Substitutions in a minibinder against a Pseudonocardia monooxygenase

The target is a monooxygenase from Pseudonocardia, or possibly one domain of it.

Target sequence: MTSTQKPQFGAATASSNMCGVTLMNNQIGYIVADILRGKEGVTVEEFPSMIRVDAKNVLIFDFDEITDIVGSEFDQTDFEEIMSTHYGRMVHFDDRTMLFANPEDAAEYIDFDLRPVD

Starting minibinder: GSYYFEVDTFLRPMELLGMLPVKEVKRVLRSRVDKSGRIYVEVEFKSGRVDEFSMLMDVYRELAKQL

A model of the two together, with the target as the first chain:
């Protein structure tokens, strides 16, 4: 180990507020990573064989947003083709997949944004 | 019968990716493989938290060969 600082994510601390995925390093994986790179709390790191995307608390894969940029329909099946690994609670919806660091946050988030309220 | 993947062998690649702090693991609660060939593992940590992890079987096999 040289003294060059490359702290390993998650190796040094409790990771209870983080969630994330690795994506395939293909054209679609890079597009998805680029969409996510500018979002609050999201970190993207590229490795020779994969793309790492980590987020504080929640990571959202908005299929409509991805579709607009890819130029063809991107759905859950397409997402599963590019997601190699994940950590966190993953919840699937019609138009997105959400990944939560804390399962309790998943329940709170679902109740308001994605279900009819009556 | 379905001992195609070993739970301990799953944990090691996840640790190397920095996604699963193995030293914080209390026990593995369950594991399964879905129809599309994705391994899911549910882990209880020493803090009492329960988290979910997954890896495509093909990725698991490649990483396990290199470990």
């Amino acid at each position: 180990m040289t003294s060059t600082q490359k702290p390993q994510f998650g190796a040094a601390t409790a990771s209870s507020n983080m969630c994330g995925v690795t994506l395939m390093n293909n054209q679609i994986g890079y597009i998805v990573a680029d969409i996510l790179r500018g979002k609050e709390g999201v970190t993207v790191e590229e490795f020779p064989s994969m793309i790492r995307v980590d987020a504080k608390n929640v990571l959202i894969f908005d299929f409509d947003e991805i579709t607009d940029i890819v130029g063809s329909e991107f759905d859950q099946t397409d997402f599963e083709e590019i997601m190699s690994t994940h950590y966190g609670r993953m919840v699937h919806f019609d138009d997105r997949t959400m990944l939560f660091a804390n399962p309790e946050d998943a329940a709170e988030y679902i109740d308001f944004d994605l279900r009819p309220v009556d | 019968g379905s001992y195609y993947f070993e739970v301990d062998t799953f944990l090691r690649p996840m640790e190397l990716l920095g996604m699963l702090p193995v030293k914080e693991v209390k026990r593995v609660l369950r594991s399964r493989v879905d129809k599309s060939g994705r391994i899911y593992v549910e882990v209880e940590f020493k803090s009492g938290r329960v988290d979910e992890f997954s890896m495509l079987m093909d990725v698991y096999r490649e990483l396990a060969k290199q470990l």

All structures here are computed, and each change in binding reflects how a prediction rates that variant's interface, not a measurement.

The first mutant changes Glu52 to Phe in the binder's third strand, and predicted binding is stronger. The glutamate hydrogen bonds to the target's His86 and rests against it. Phenylalanine gives up those contacts and lies against the target's Arg89 and Pro103, while the backbone hydrogen bond from this position to target Gly88 stays in place. Binder Tyr40 also loses touch with His86. An aromatic face suits both a proline ring and the long side chain of arginine, so the likely explanation is that covering this patch is worth more than the polar contact it replaces. This mutant becomes the working design.

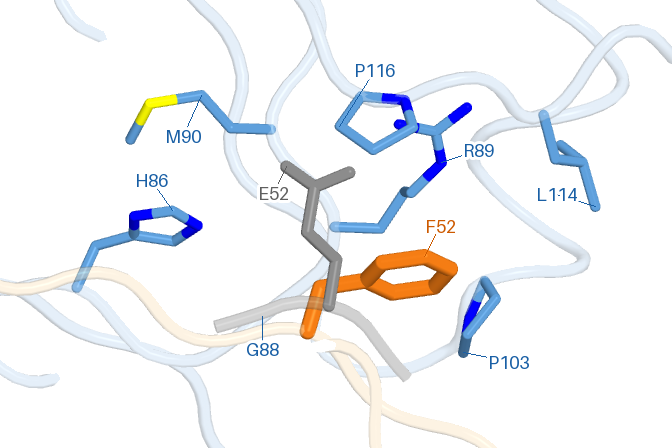
Glu52 to Phe near target His86, Gly88, Arg89 and Pro103, with the old side chain in gray, the new one in orange and the target's residues in blue. In every panel, a dashed line is a polar contact in that particular model; the text follows the consensus of the predictions, so the two can differ.

The next mutant combines Asp51 to Asn and Phe53 to Tyr, both in the third strand, with Gln66 to Leu in the second helix. Together they strengthen predicted binding. Asp51 only grazes the target's Gly88, Arg89 and Ala101, and the neutral asparagine grazes just Gly88. Tyrosine at 53 keeps the ring contact that phenylalanine makes with target Tyr87, and position 66 stays off the target with either residue. Elsewhere, binder Phe45 settles against target Ala14, while binder Arg49 loses its packing with Ser16 and its hydrogen bond to the Ala101 backbone. These small shifts do not single out a cause, and all three substitutions enter the working design as a group.

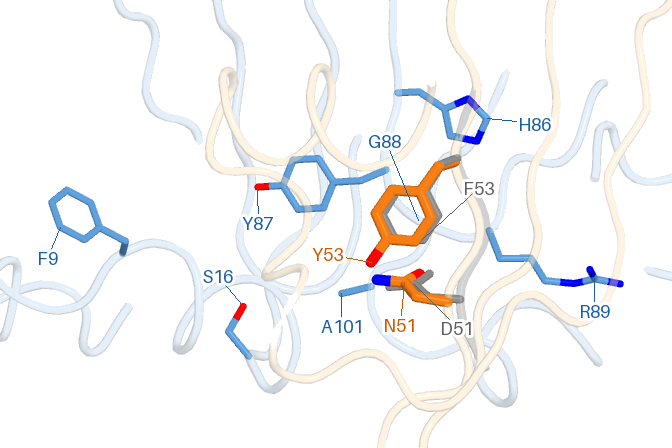
Phe53 to Tyr and Asp51 to Asn, with target His86, Tyr87, Gly88, Arg89 and Ala101 among the residues drawn.

Changing Phe45 to Tyr, in the binder's second strand, leaves predicted binding about the same. Either ring sits against the target's Ala14, and the added hydroxyl finds no partner on the target. Binder Leu17 picks up a contact with target Phe9, and binder Arg49 hydrogen bonds to the backbone of Ser16 and Ala101, but these additions bring no clear benefit. The working design keeps Phe45.

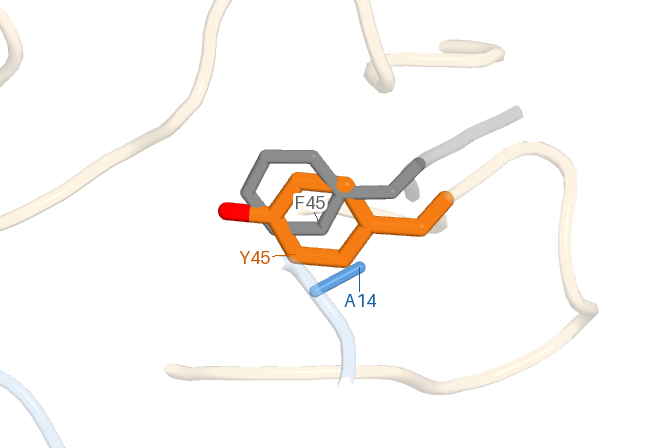
Phe45 to Tyr beside target Ala14.

Met19 to Phe, in the loop after the first helix, comes together with Arg49 to Tyr and Asn51 to Ser in the third strand. Predicted binding is far weaker, and the mutant cannot be placed on the target with any confidence. In the working design, Met19 nestles among the target's Arg52, Thr85 and Tyr87, Arg49 touches Ser15, and Asn51 is at the margin by Gly88. A rigid ring may fit poorly where flexible methionine reaches several neighbours, but with three substitutions and no reliable structure that remains a guess. None is kept.

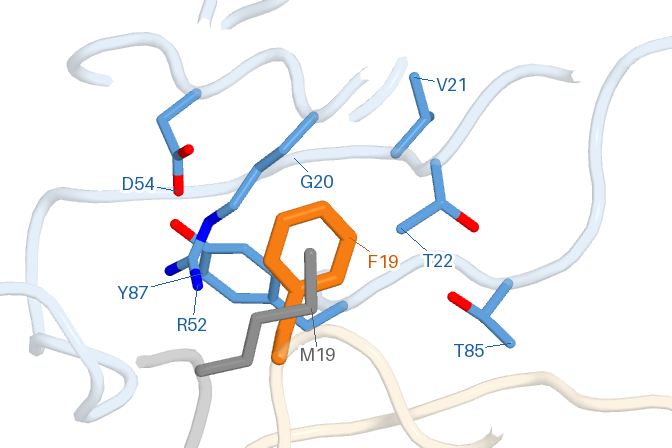
Met19 to Phe, with target Val21, Thr22, Arg52, Thr85 and Tyr87 around it.

With Ser47 to Asn, in the loop between the binder's second and third strands, predicted binding is essentially unchanged. Neither small polar side chain holds a contact with the target. Binder Phe45 comes away from target Ala14 at no evident cost, which suggests that this contact contributes little. Ser47 stays.

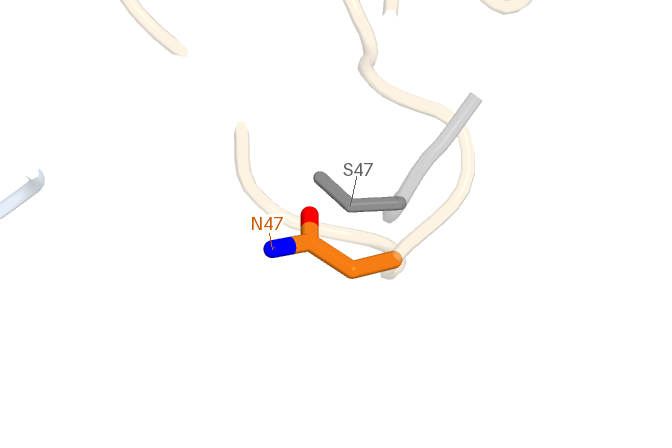
Ser47 to Asn, with no target residue close enough to be drawn.

Pro13 to Ala, in the binder's first helix, gives stronger predicted binding. Neither residue makes a lasting contact with the target, so the contacts do not explain the gain. Alanine favors helices and restores the backbone NH that proline lacks, and it may steady the helix that presents binder Met14 and Leu17 to the target's Thr85 and Met50. Ala13 joins the working design.

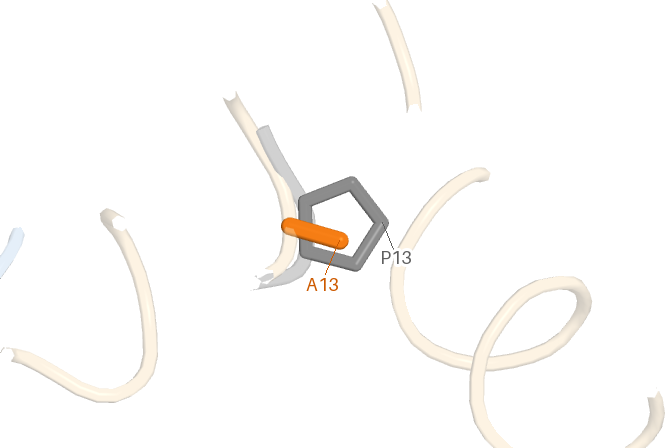
Pro13 to Ala, at a position with no target residue near enough to show.

The next mutant rewrites a run of the third strand with Tyr53 to Met, Ser54 to Leu and Met55 to Glu. Predicted binding becomes much weaker, and no dependable bound arrangement emerges. In the working design this run lies along a target strand: Tyr53 against Tyr87, Ser54 hydrogen bonded to His86 through both backbone and side chain, and Met55 against Thr85. The mutant removes an aromatic ring, replaces a small hydroxyl with a bulky hydrocarbon and puts a charge at a packing position. Any of these could disturb the strand pairing, and their effects cannot be separated here. The working design is unchanged.

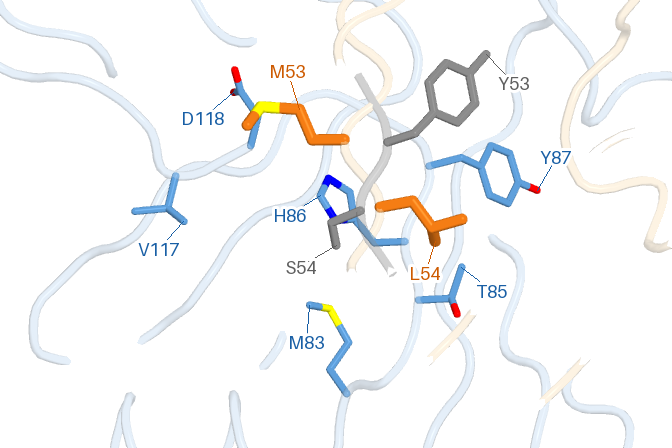
Ser54 to Leu and Tyr53 to Met, laid onto the earlier design's pose, near target Thr85, His86 and Tyr87.

Tyr53 to Glu, made alone, weakens predicted binding sharply. The binder takes up a different pose, in which Glu53 rests against the target's His86 and forms a backbone hydrogen bond with it, and the contact with Tyr87 is gone. In the working design it is binder Ser54 that pairs with His86, so the strand appears to have slipped in register. A ring against Tyr87, which both phenylalanine and tyrosine supply, probably helps hold the alignment in a way that a carboxylate cannot. Tyr53 is retained.

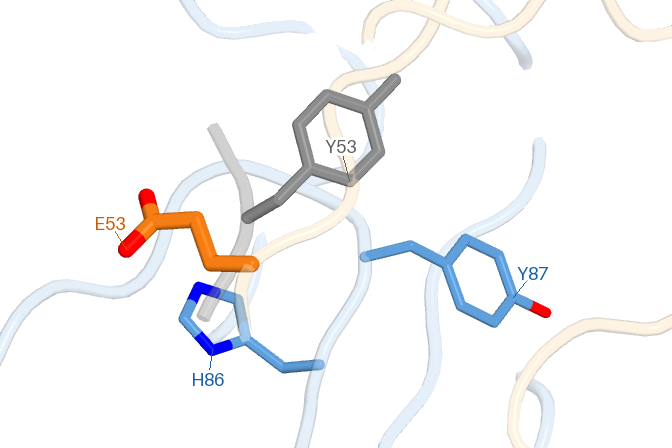
Tyr53 to Glu with target His86 and Tyr87.

Glu15 to Lys in the first helix, Arg38 to Lys in the second strand and Phe52 to Leu in the third are then made together. The result is far weaker predicted binding, with no trustworthy model of the complex. Glu15 has no regular partner on the target, but Arg38 hydrogen bonds to the backbone of the target's Glu80, Met83 and Ser84 and lies along Met83, and Phe52 covers Arg89 and Pro103. Lysine keeps the positive charge at 38 but lacks the broad guanidinium group that can reach several carbonyls at once. That is a plausible source of trouble, though this mutant does not isolate it. All three substitutions are dropped.

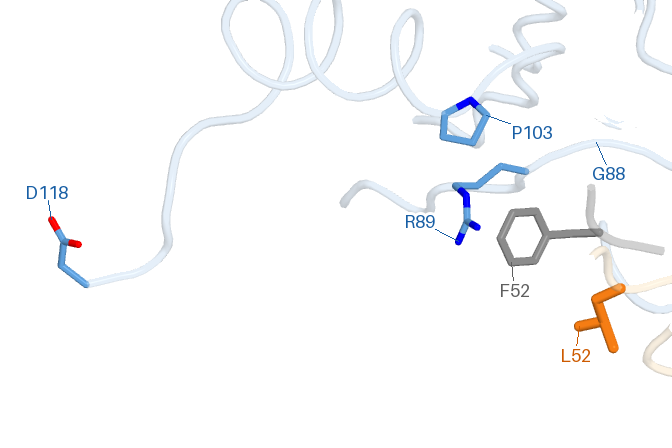
Phe52 to Leu near target Gly88, Arg89, Pro103 and Asp118.

When Phe52 to Leu is made by itself, predicted binding is weaker. Leucine preserves the backbone hydrogen bond to the target's Gly88 and still touches Arg89, but it no longer reaches Pro103. A new salt bridge from binder Glu42 to Arg89 and a contact from binder Met19 to target Val21 do not compensate. Of glutamate, leucine and phenylalanine, only the ring spans both Arg89 and Pro103, which probably accounts for its advantage. The loss is milder than in the preceding mutant, suggesting that one or both lysines added to the damage there. Phe52 remains.

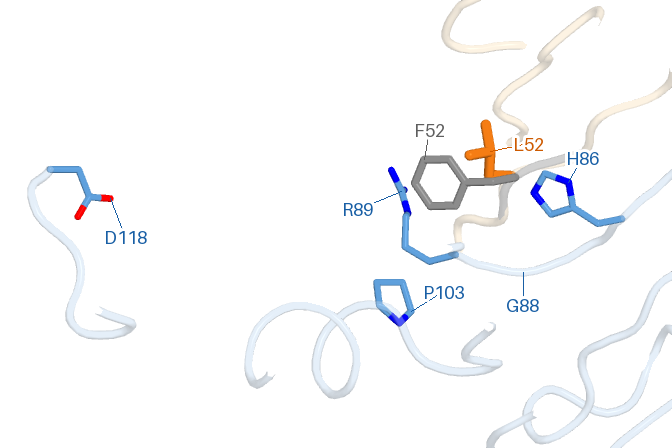
Phe52 to Leu alone, with target His86, Gly88, Arg89 and Pro103 nearby.

A mutant carrying Met19 to Leu, Phe45 to Trp and Ser47 to Lys shows weaker predicted binding. Where methionine touches the target's Arg52, Thr85 and Tyr87, the shorter, branched leucine keeps only Tyr87. Tryptophan reaches target Ala14, which Phe45 does not hold in the current working design, and Lys47 stays clear of the target. Binder Arg49 gains a hydrogen bond to Ser16, but binder Leu17 leaves Thr85 and Arg38 loses its bond to the Ser84 backbone. Looser packing around position 19 is a reasonable suspect, although the other two substitutions may share the blame. The mutant is set aside.

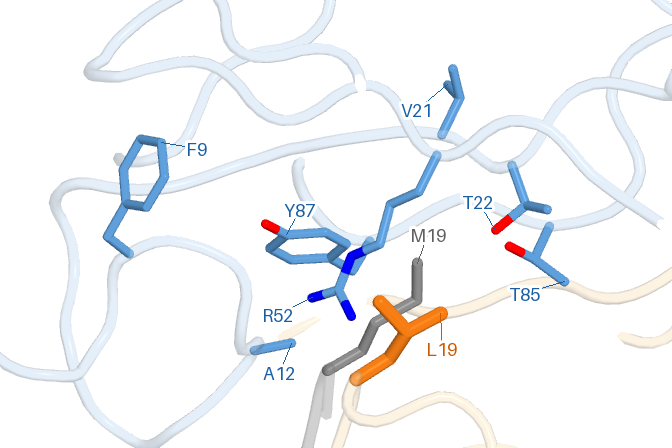
Met19 to Leu among target Val21, Thr22, Arg52, Thr85 and Tyr87.

Pro21 to Ala, in the loop following the first helix, makes no appreciable difference to predicted binding. The proline only brushes the target's Thr13, and alanine loses even that. Neither the faint contact nor the stiffness of proline seems important here. The working design keeps Pro21.

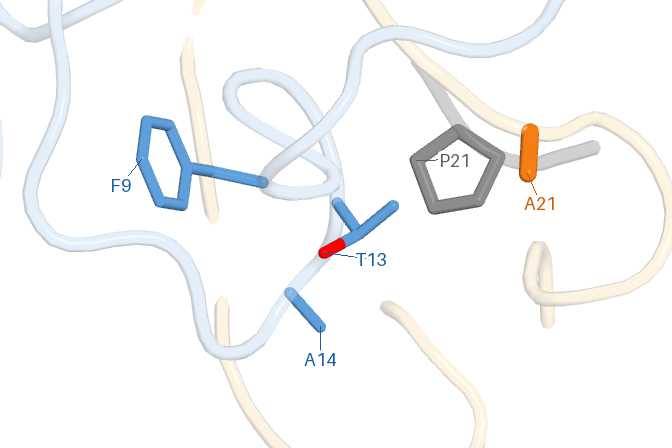
Pro21 to Ala near target Phe9, Thr13 and Ala14.

Ser47 to Asn is tried again, now with Ala13 present, and predicted binding again holds level. This time the asparagine skims the target's Ala14 and Ser15. Binder Pro21 also meets target Ala12, and binder Glu24 rests against Ala14 and hydrogen bonds to its backbone. As with Tyr45, extra contacts along this stretch near the target's N-terminus bring no clear gain, perhaps because it is flexible. Ser47 is left in place.

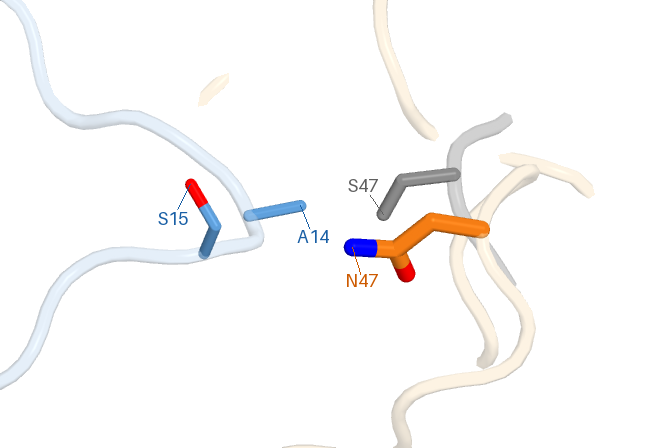
Ser47 to Asn beside target Ala14 and Ser15.

Replacing Gly18 with Lys, just past the first helix, makes predicted binding far weaker and leaves the binder without a credible position on the target. The glycine sits close to the target's Pro7, Ala12, Thr13 and Arg52, touching them only lightly, and lies between the binder's packing residues Leu17 and Met19. Lysine would bring bulk and a positive charge next to Arg52. Glycine can also adopt backbone angles at the end of a helix that other residues resist, so crowding, repulsion and strain are all possible causes. Gly18 stays.

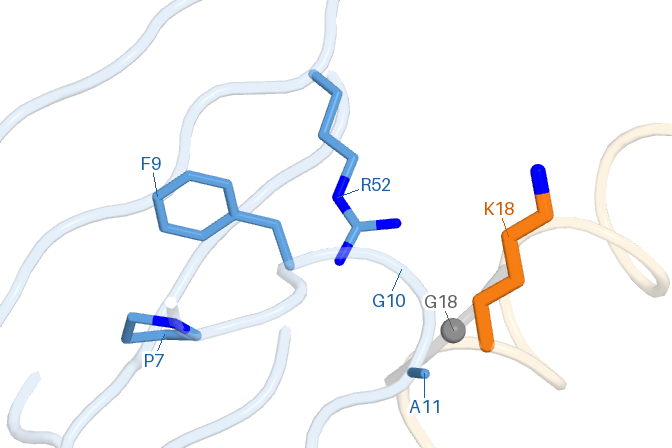
Gly18 to Lys, with target Pro7, Phe9, Gly10, Ala11 and Arg52 drawn.

Met55 to Asp, in the third strand, weakens predicted binding. Methionine simply lies against the target's Thr85. Aspartate keeps that contact and adds hydrogen bonds to Ser84 and Thr85, including the Thr85 backbone, but its neighbours suffer. Binder Leu56 loses its backbone pairing with Ser84, Ser54 no longer packs with His86, and Arg38 lets go of the Glu80 backbone. The new bonds apparently do not repay the disturbed strand pairing and the cost of partly burying a charge. Met55 is retained.

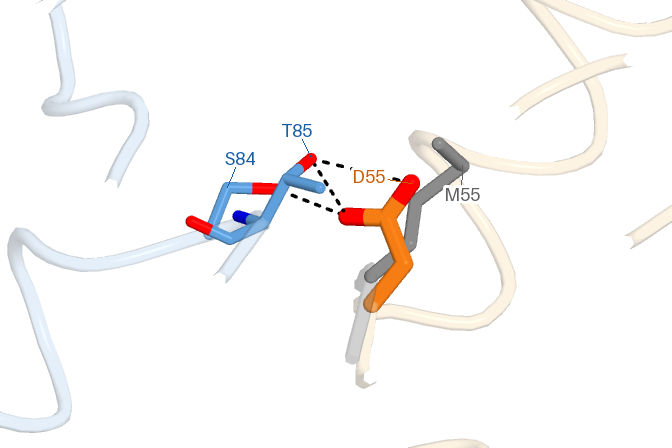
Met55 to Asp with target Ser84 and Thr85.

After Met14 to Leu, in the first helix, predicted binding is much as before. Methionine sits against the target's Thr85, while leucine makes only glancing contact with it, and binder Arg49 gains a hydrogen bond to target Asn102. The position seems to tolerate a shorter hydrophobic side chain, but with no gain the working design keeps Met14.

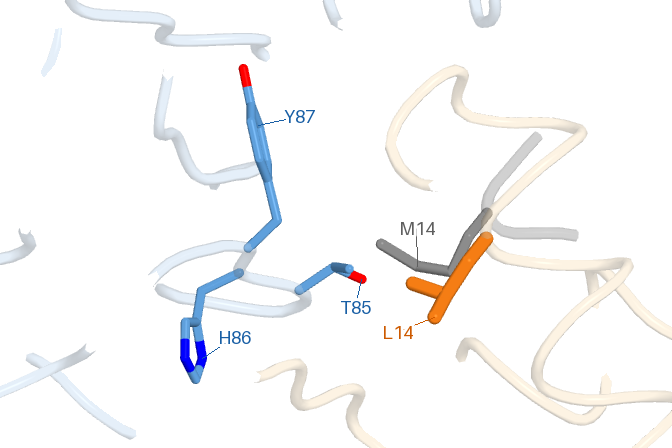
Met14 to Leu near target Thr85, His86 and Tyr87.

The best design overall is the working design carrying Pro13 to Ala, Asp51 to Asn, Glu52 to Phe, Phe53 to Tyr and Gln66 to Leu. Its interface is modelled with confidence, and its predicted binding is far stronger than that of the starting design.

Final sequence: GSYYFEVDTFLRAMELLGMLPVKEVKRVLRSRVDKSGRIYVEVEFKSGRVNFYSMLMDVYRELAKLL

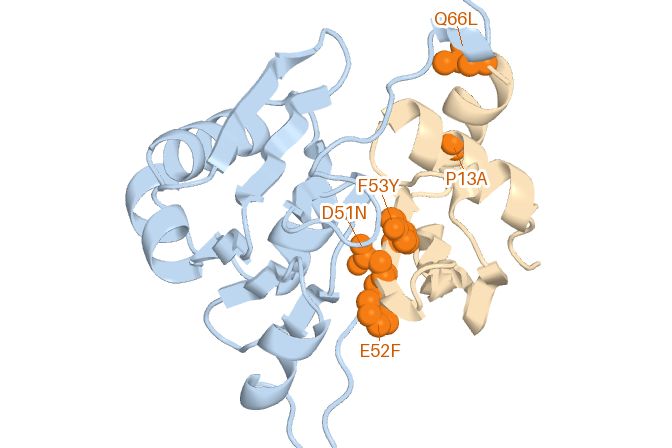
The whole final complex, with the target in pale blue, the binder in pale orange and the side chains that differ from the start as orange spheres.

For this target, the predictions favor a binder strand paired with the strand from Ser84 to Gly88, through backbone hydrogen bonds from binder Phe52 to Gly88, Ser54 to His86 and Leu56 to Ser84. Along it they favor an aromatic ring at 52 to span the target's Arg89 and Pro103, another at 53 against Tyr87, and an uncharged packing residue such as methionine at 55 against Thr85. The best design also keeps a small hydroxyl at 54 for His86, Arg38 for the target backbone at Glu80, Met83 and Ser84, and flexible Met19 among Arg52, Thr85 and Tyr87, though these positions were changed only in combination with others. Hydrophobic residues at binder positions 14 and 17 complete the cover over Thr85 and Met50, with glycine favored at 18 and alanine preferred to proline at 13.

The predictions disfavor acidic side chains at binder positions 53 and 55, lysine at 18, and leucine in place of the ring at 52. Added contacts with the target's loop from Ala12 to Ser16 offer little, and new hydrogen bonds are a poor trade when they cost the central strand pairing.